# A nanobody against a MoaD/ThiS family protein

The target is a MoaD/ThiS family protein from a Marinimicrobia bacterium, or possibly one domain of it. Its binding site is a patch of strands and neighbouring loops, with a helix at one edge. The binder is a 122-residue nanobody. All structures and binding effects described here are computed predictions, and none is a measurement.

Target sequence: MTSSANTRISVNIRLNAQMTDILGTNRLTVNVDESSTVSDVKEEIKKNHPSIEIHLDGTLPVISGTMVNPDQVVEKGQEIAFLSPAAGG

Starting nanobody: QVQLVETGGGLVQAGGSLRLSCAASGNSFSLYSMGWYRQAPGKQRELVAAISTGGTTNYADSVQGRFTISRDNAKNAVYLQMNSLTPEDTAVYFCNALRILSDDYSDPYHYWGQGTQVTVSS

Structure prediction before any mutation:
Amino acid sequence: MTSSANTRISVNIRLNAQMTDILGTNRLTVNVDESSTVSDVKEEIKKNHPSIEIHLDGTLPVISGTMVNPDQVVEKGQEIAFLSPAAGG
Amino acid sequence: QVQLVETGGGLVQAGGSLRLSCAASGNSFSLYSMGWYRQAPGKQRELVAAISTGGTTNYADSVQGRFTISRDNAKNAVYLQMNSLTPEDTAVYFCNALRILSDDYSDPYHYWGQGTQVTVSS
Repeated sequence: MTSSANTRISVNIRLNAQMTDILGTNRLTVNVDESSTVSDVKEEIKKNHPSIEIHLDGTLPVISGTMVNPDQVVEKGQEIAFLSPAAGG
Repeated sequence: QVQLVETGGGLVQAGGSLRLSCAASGNSFSLYSMGWYRQAPGKQRELVAAISTGGTTNYADSVQGRFTISRDNAKNAVYLQMNSLTPEDTAVYFCNALRILSDDYSDPYHYWGQGTQVTVSS
């Protein structure tokens, strides 16, 4: 029998300064089903770290230094940053 | 350090086309990923299109196949070609530039333009 298509994958999260101050770390590892989106990853972070839920809302997702759509499918081992939308003020 | 100025917005009939331009001032344009966001009244700002330093593009589902982002590093410019416009595309469109140095997500180089209004009449 072949394996299920819903294999679990790990993605790596980089946090902005505010969320880093709250959690005491600038990095998280998040496990999601294969074919999960950036939005799904954000929801998983909120479940595991409710203290940053309101700060994670409104952040802009970035993969490989480029802005991405929340509906983009994530891949195993990707690093996803959630940046503040404000620019200098 | 970097200033972004959008042009090309305006009033257009549904089904029409517009081309937005974003002129960047400052050094090292080729090291920034670029994007277009939009915000309609009463709605959250949403990503429309992004283009990496290497030219890889991504689009919001709502504009896929109708909008094309491109960049010209020699002219320090990024463009958004918008075809088959509908009233739902009415928004202020913002140019965005992003550069993250050496794994430093606490203080990225992140700049926004002032925006250009696009209005699509039925």

Numbering runs sequentially along each chain, without an antibody scheme. Substitutions are always in the binder, and each round is compared with the parent sequence, the best design up to that point.

In the starting model, binder Y37, L47, A50, N96 and L98 surround target M67, while Y37 and W112 cover target L60. Binder S33 and N58 hydrogen-bond to the backbone of target G65 and M67, respectively. In CDR3, the long third binding loop, D103 forms a salt bridge with target R14.

## CDR3 and the target's hydrophobic face

Does M34->K + L98->F + I100->Y make the binder hold the target more tightly or more loosely? Far more loosely, the prediction says. In the parent, L98 rests against target V62, M67 and L83, with I100 at the margin of that patch and M34 grazing target M67. The variant has no reliable bound structure, so its contacts cannot explain the loss. Two aromatic rings may crowd the patch, or lysine may disturb a position that usually faces the nanobody's core.

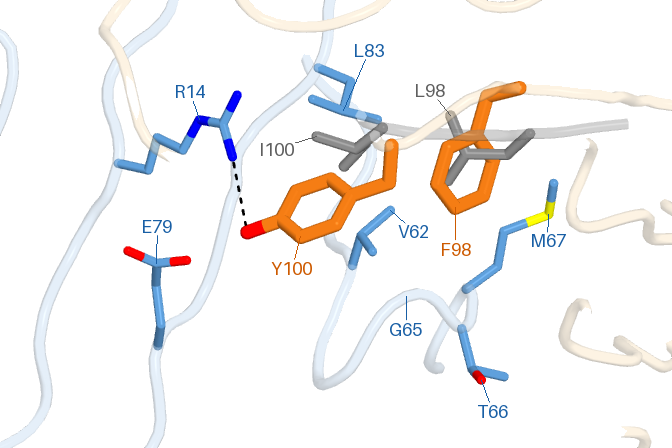
L98->F and I100->Y near target V62, M67 and L83, with old side chains in gray, new ones in orange and target residues in blue. Here and below, any dashes link polar atoms that lie close in one sampled model; the text follows the consensus of the predictions, so the two can differ.

Is L98->G + P108->R + H110->M an upgrade? Yes, a large predicted upgrade, and it becomes the parent sequence. The binder shifts, and G98 keeps only a trace of leucine's contact. Where H110 only skimmed the surface, M110 lies against target L60, L83, S84 and P85, and forms backbone-to-backbone hydrogen bonds with S84 and A86. R108 trades proline's contact with target L83 for N16 and also bonds to the S84 backbone. Binder I100 and Y109 gain contacts too.

Methionine is flexible and nonpolar, and replacing proline frees a backbone NH, so the loop plausibly fits this face more closely. No substitution can take the credit alone.

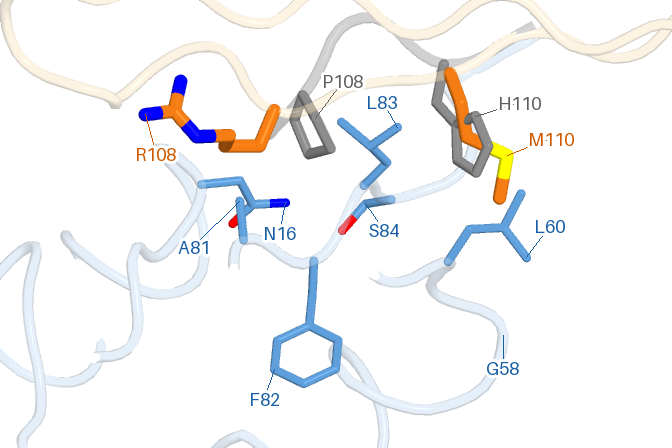
H110->M and P108->R near target N16, L60, L83 and S84, with the old binder laid onto the new pose.

## The loops along the rim

Does binding survive S52->F + Y105->D + R108->I intact? No, it is predicted to weaken greatly. In the parent, S52 brushes target G65 and T66, Y105 brushes target R14 through N16, and R108 meets target N16 and the S84 backbone. The variant finds no dependable placement, which leaves the cause open.

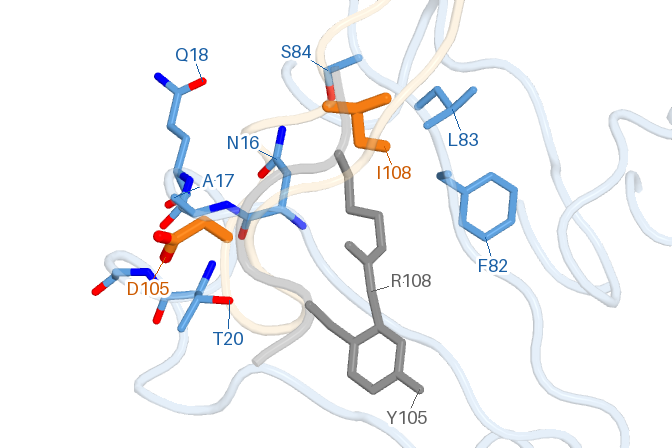
R108->I and Y105->D near target N16, A17, L83 and S84, with the variant laid onto the earlier pose.

Does L101->E + Y105->H weaken or strengthen binding? It strengthens predicted binding, and both substitutions are carried forward. L101 has no lasting contact, whereas E101 just reaches target R14. H105 gives up tyrosine's faint contacts, and binder D107 gains a hydrogen bond to the backbone of target A17. Polar side chains may suit these apparently exposed positions, and glutamate may complement the arginine's charge, although no salt bridge appears.

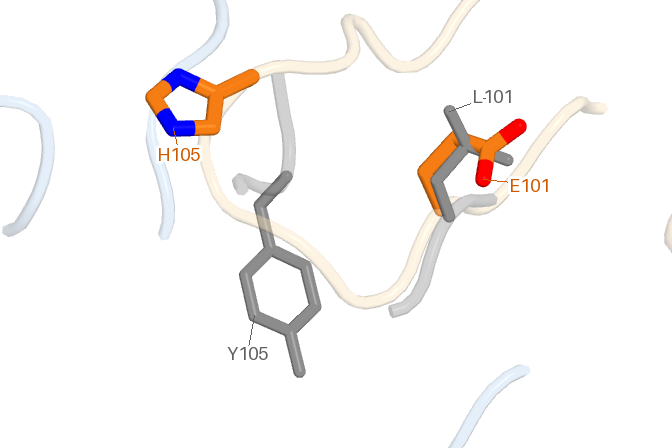
Y105->H and L101->E, with the old binder laid onto the new pose and no target residue near enough to draw.

Should G98->Y + I100->R + D103->F go into affinity maturation? No, it is predicted to undermine binding severely. Parent G98 sits just off target M67 and L83, I100 lies against target V62, G65 and L83, and D103 no longer has a steady partner. No convincing complex emerges for the variant. Placing a ring and a charge against that nonpolar patch is a plausible problem.

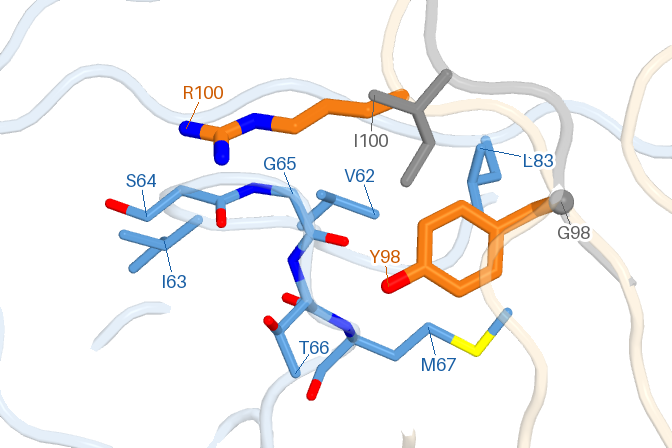
I100->R and G98->Y near target V62, G65, M67 and L83, with the variant laid onto the earlier pose.

Is the grip tighter or looser with G98->L + S102->R + Y111->F? Much looser, by prediction. L98 reaches target V62 and M67, but the binder shifts. R102 loses serine's backbone hydrogen bond to target R14, and F111 loses tyrosine's contact with target A86. Binder D107 and R108 also lose their bonds to target A17 and S84. A new bond from binder D104 to target N26 apparently cannot compensate.

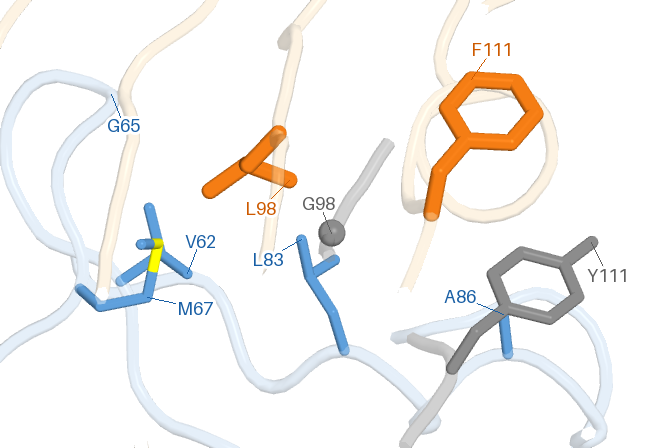
G98->L and Y111->F near target V62, M67, L83 and A86.

## Around target M67 and L83

Is N96->W an upgrade? No, it is a steep predicted downgrade. N96 sits against target M67, whereas W96 meets target L60 and P85 in a different binding orientation. This substitution acts alone, so it suggests that the space beside M67 cannot take a large ring, even a nonpolar one.

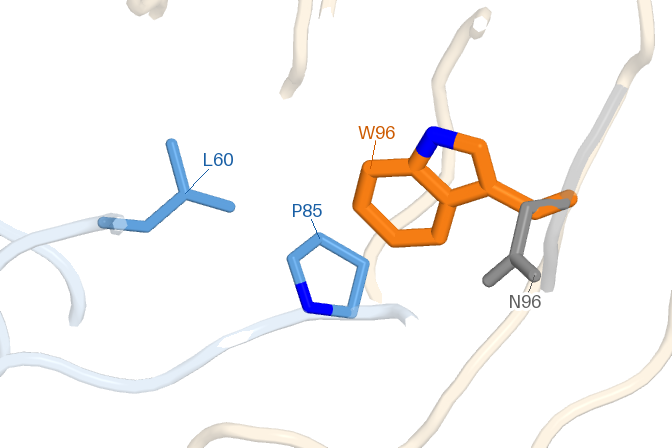
N96->W near target L60 and P85, with the old binder laid onto the new pose.

Does binding come through S33->W + S52->H + Y109->I intact? No, predicted binding falls sharply. In the parent, S33 bonds to the backbone of target G65, S52 touches target T66, and Y109 lies on target S84 and A86. The variant cannot be placed with confidence. Rings may not fit where the serines approach the target's loop, though Y109->I could also contribute.

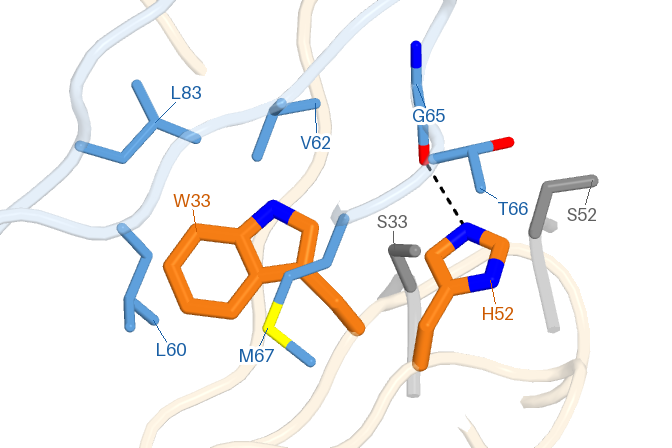
S33->W and S52->H near target G65, T66 and M67, with the variant laid onto the earlier pose.

Does G98->L + H105->Y + R108->V weaken or strengthen the interaction? It weakens it in the prediction. L98 covers target V62, M67 and L83, and Y105 reaches target R14 and A81, more than glycine and histidine do. V108 keeps only L83 of arginine's partners, which include target R14, A81 and S84. The binder shifts, separating I100, D107 and Y109 from target V62, A17 and A86, respectively. Local gains seem to cost contacts elsewhere.

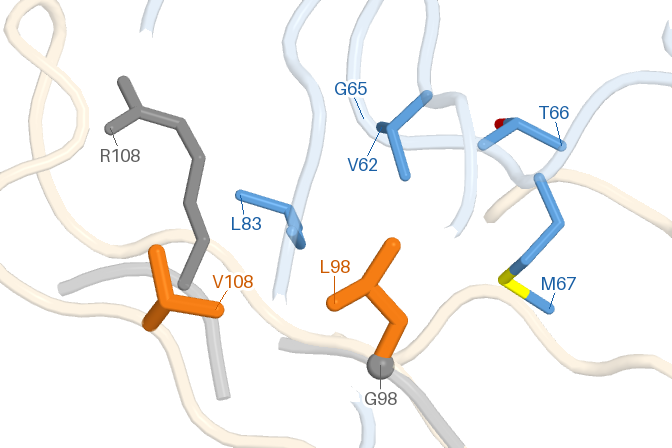
R108->V and G98->L near target V62, M67 and L83, with the old binder laid onto the new pose.

## Target R14, A17 and A86

Should S102->G + Y109->W go into affinity maturation? It is optional, since predicted binding is about the same, and the parent stays. G102 loses serine's backbone bond to target R14, while W109 adds target P85 to tyrosine's contacts with S84 and A86. The effects may cancel, or both may be small.

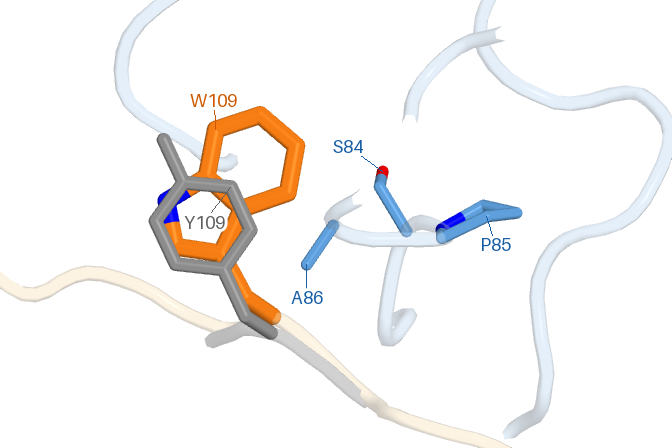
Y109->W beside target S84, P85 and A86.

Does E101->D bind more tightly or more loosely than the parent? Neither, as predicted binding hardly moves, and E101 is kept. The shorter aspartate loses a faint contact with target R14. The hydrogen bond to target A17 passes from binder D107 to the backbone of S106, perhaps preserving the hold on that helix.

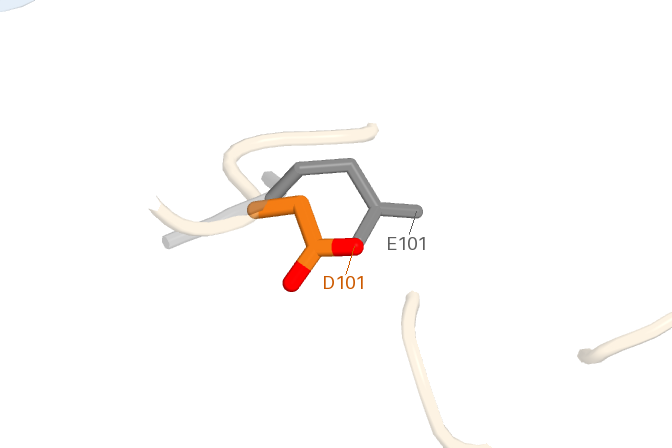
E101->D, with no target residue near enough to draw.

Is G98->N + D107->H + Y111->W an upgrade? No, it is a major predicted downgrade. Parent G98 lies close to target M67 and L83, D107 bonds to target A17, and Y111 rests on target A86. Without a trustworthy structure of the variant, the loss cannot be traced to any of these sites.

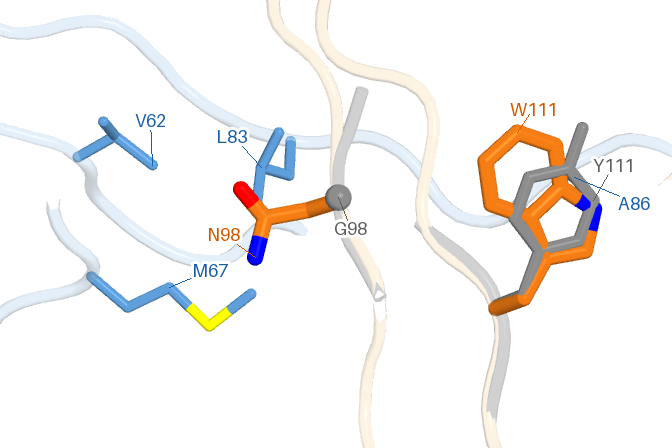
Y111->W and G98->N near target V62, M67, L83 and A86, with the variant laid onto the earlier pose.

Does binding survive R108->V on its own? Yes, it is predicted to improve, giving a new parent sequence. R108 touches target A81 and L83 and bonds to the S84 backbone, but it also presses a positive charge against target R14. V108 gives up those contacts and settles against target N16. Binder I100 now reaches target A81, and E101 gains a backbone hydrogen bond to target R14. Relief of charge repulsion is a likely explanation. The earlier loss with R108->V therefore points to its companions, G98->L and H105->Y.

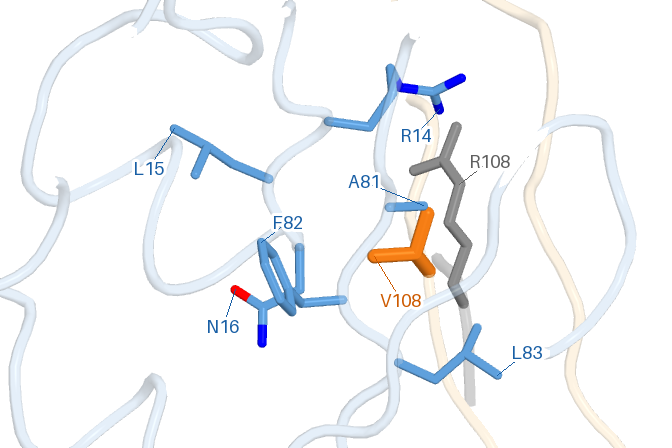
R108->V near target R14, N16, A81 and L83.

Does G98->F + D107->G + Y109->L weaken or strengthen binding? The prediction is a drastic weakening. F98 reaches target V62, T66 and M67, but G107 loses the bond to target A17 and L109 only grazes target A86. As the binder shifts, new contacts form, but Y37 leaves target L60 and M67, and L47 leaves M67. The ring may be prying the framework away.

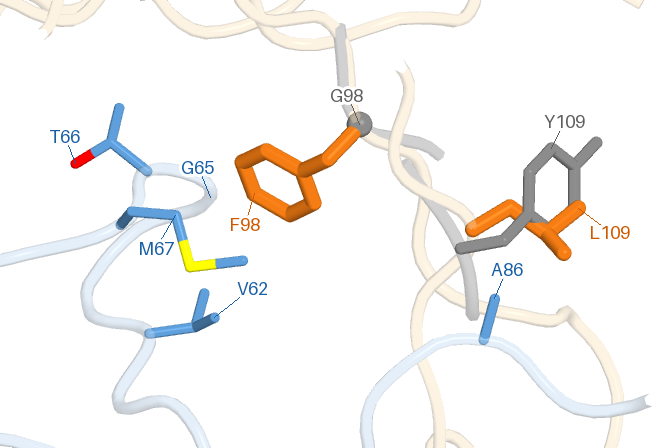
G98->F and Y109->L near target V62, T66, M67 and A86, with the old binder laid onto the new pose.

Should Y109->S go into affinity maturation? No, it seems to undermine predicted binding. Both side chains touch target A86, and binder V108 even gains target L83, so the contacts do not explain the drop. An aromatic ring may cover more surface or steady the loop, which would fit the tolerance of tryptophan.

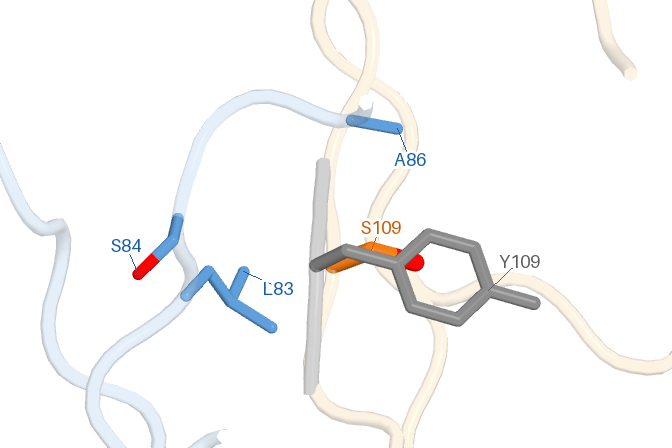
Y109->S near target L83, S84 and A86.

Is the hold tighter or looser with I100->D + D107->S? Looser, according to the prediction. D100 makes a salt bridge with target R14 and keeps target A81, but loses isoleucine's contact with target V62. S107 loses aspartate's hold on target A17. The salt bridge apparently does not repay what the pair gives up.

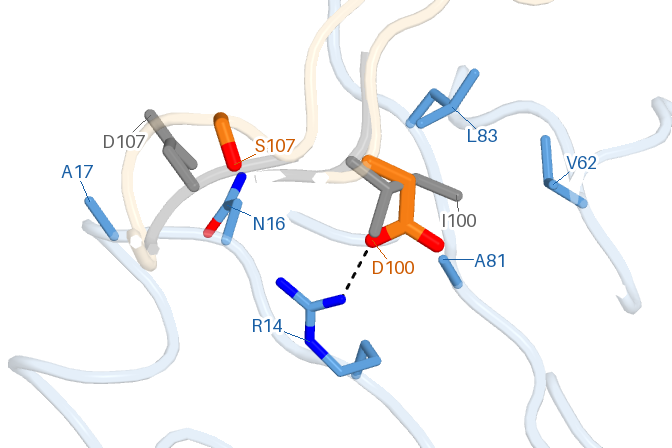
I100->D and D107->S near target R14, A17, V62 and A81.

## What the target asks of a binder

The best design carries L98->G + L101->E + Y105->H + P108->V + H110->M. It is predicted to bind far better than the starting nanobody, with a confidently modelled interface.

Final nanobody: QVQLVETGGGLVQAGGSLRLSCAASGNSFSLYSMGWYRQAPGKQRELVAAISTGGTTNYADSVQGRFTISRDNAKNAVYLQMNSLTPEDTAVYFCNAGRIESDDHSDVYMYWGQGTQVTVSS

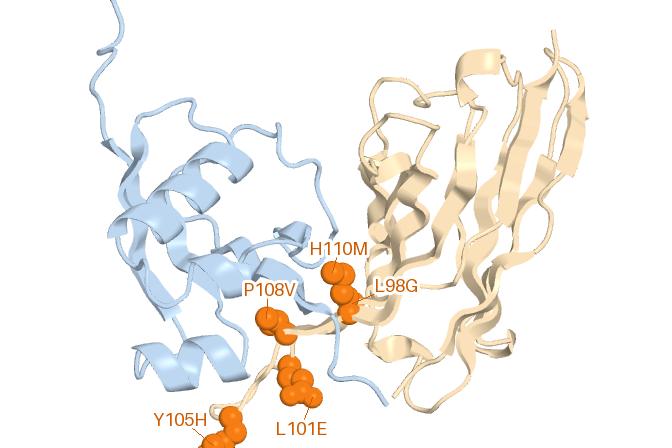
The whole final complex, with the target in pale blue, the binder in pale orange and side chains that differ from the start as orange spheres.

The predictions favor keeping binder Y37, L47, A50, N96 and W112 around target L60 and M67, with S33 and N58 bonding to the target's backbone. In CDR3 they favor flexible, nonpolar M110 across target L60, L83 and P85, with backbone bonds to S84 and A86. They also favor nonpolar I100 against target V62 and A81, an aromatic at 109, and Y111 beside target A86.

At the polar rim, the favored arrangement has D107 bonding to target A17 and a small, uncharged V108 against target N16. Binder E101 and S106 bond to target R14, and either acid appears acceptable at 101.

The predictions argue against a large ring at binder 96, serine at 109, and a positive charge at 108 next to target R14. They also favor leaving glycine at 98, since every replacement fares worse, though always alongside other substitutions. On this target, an added contact seems worthwhile only when the rest of the binder stays seated.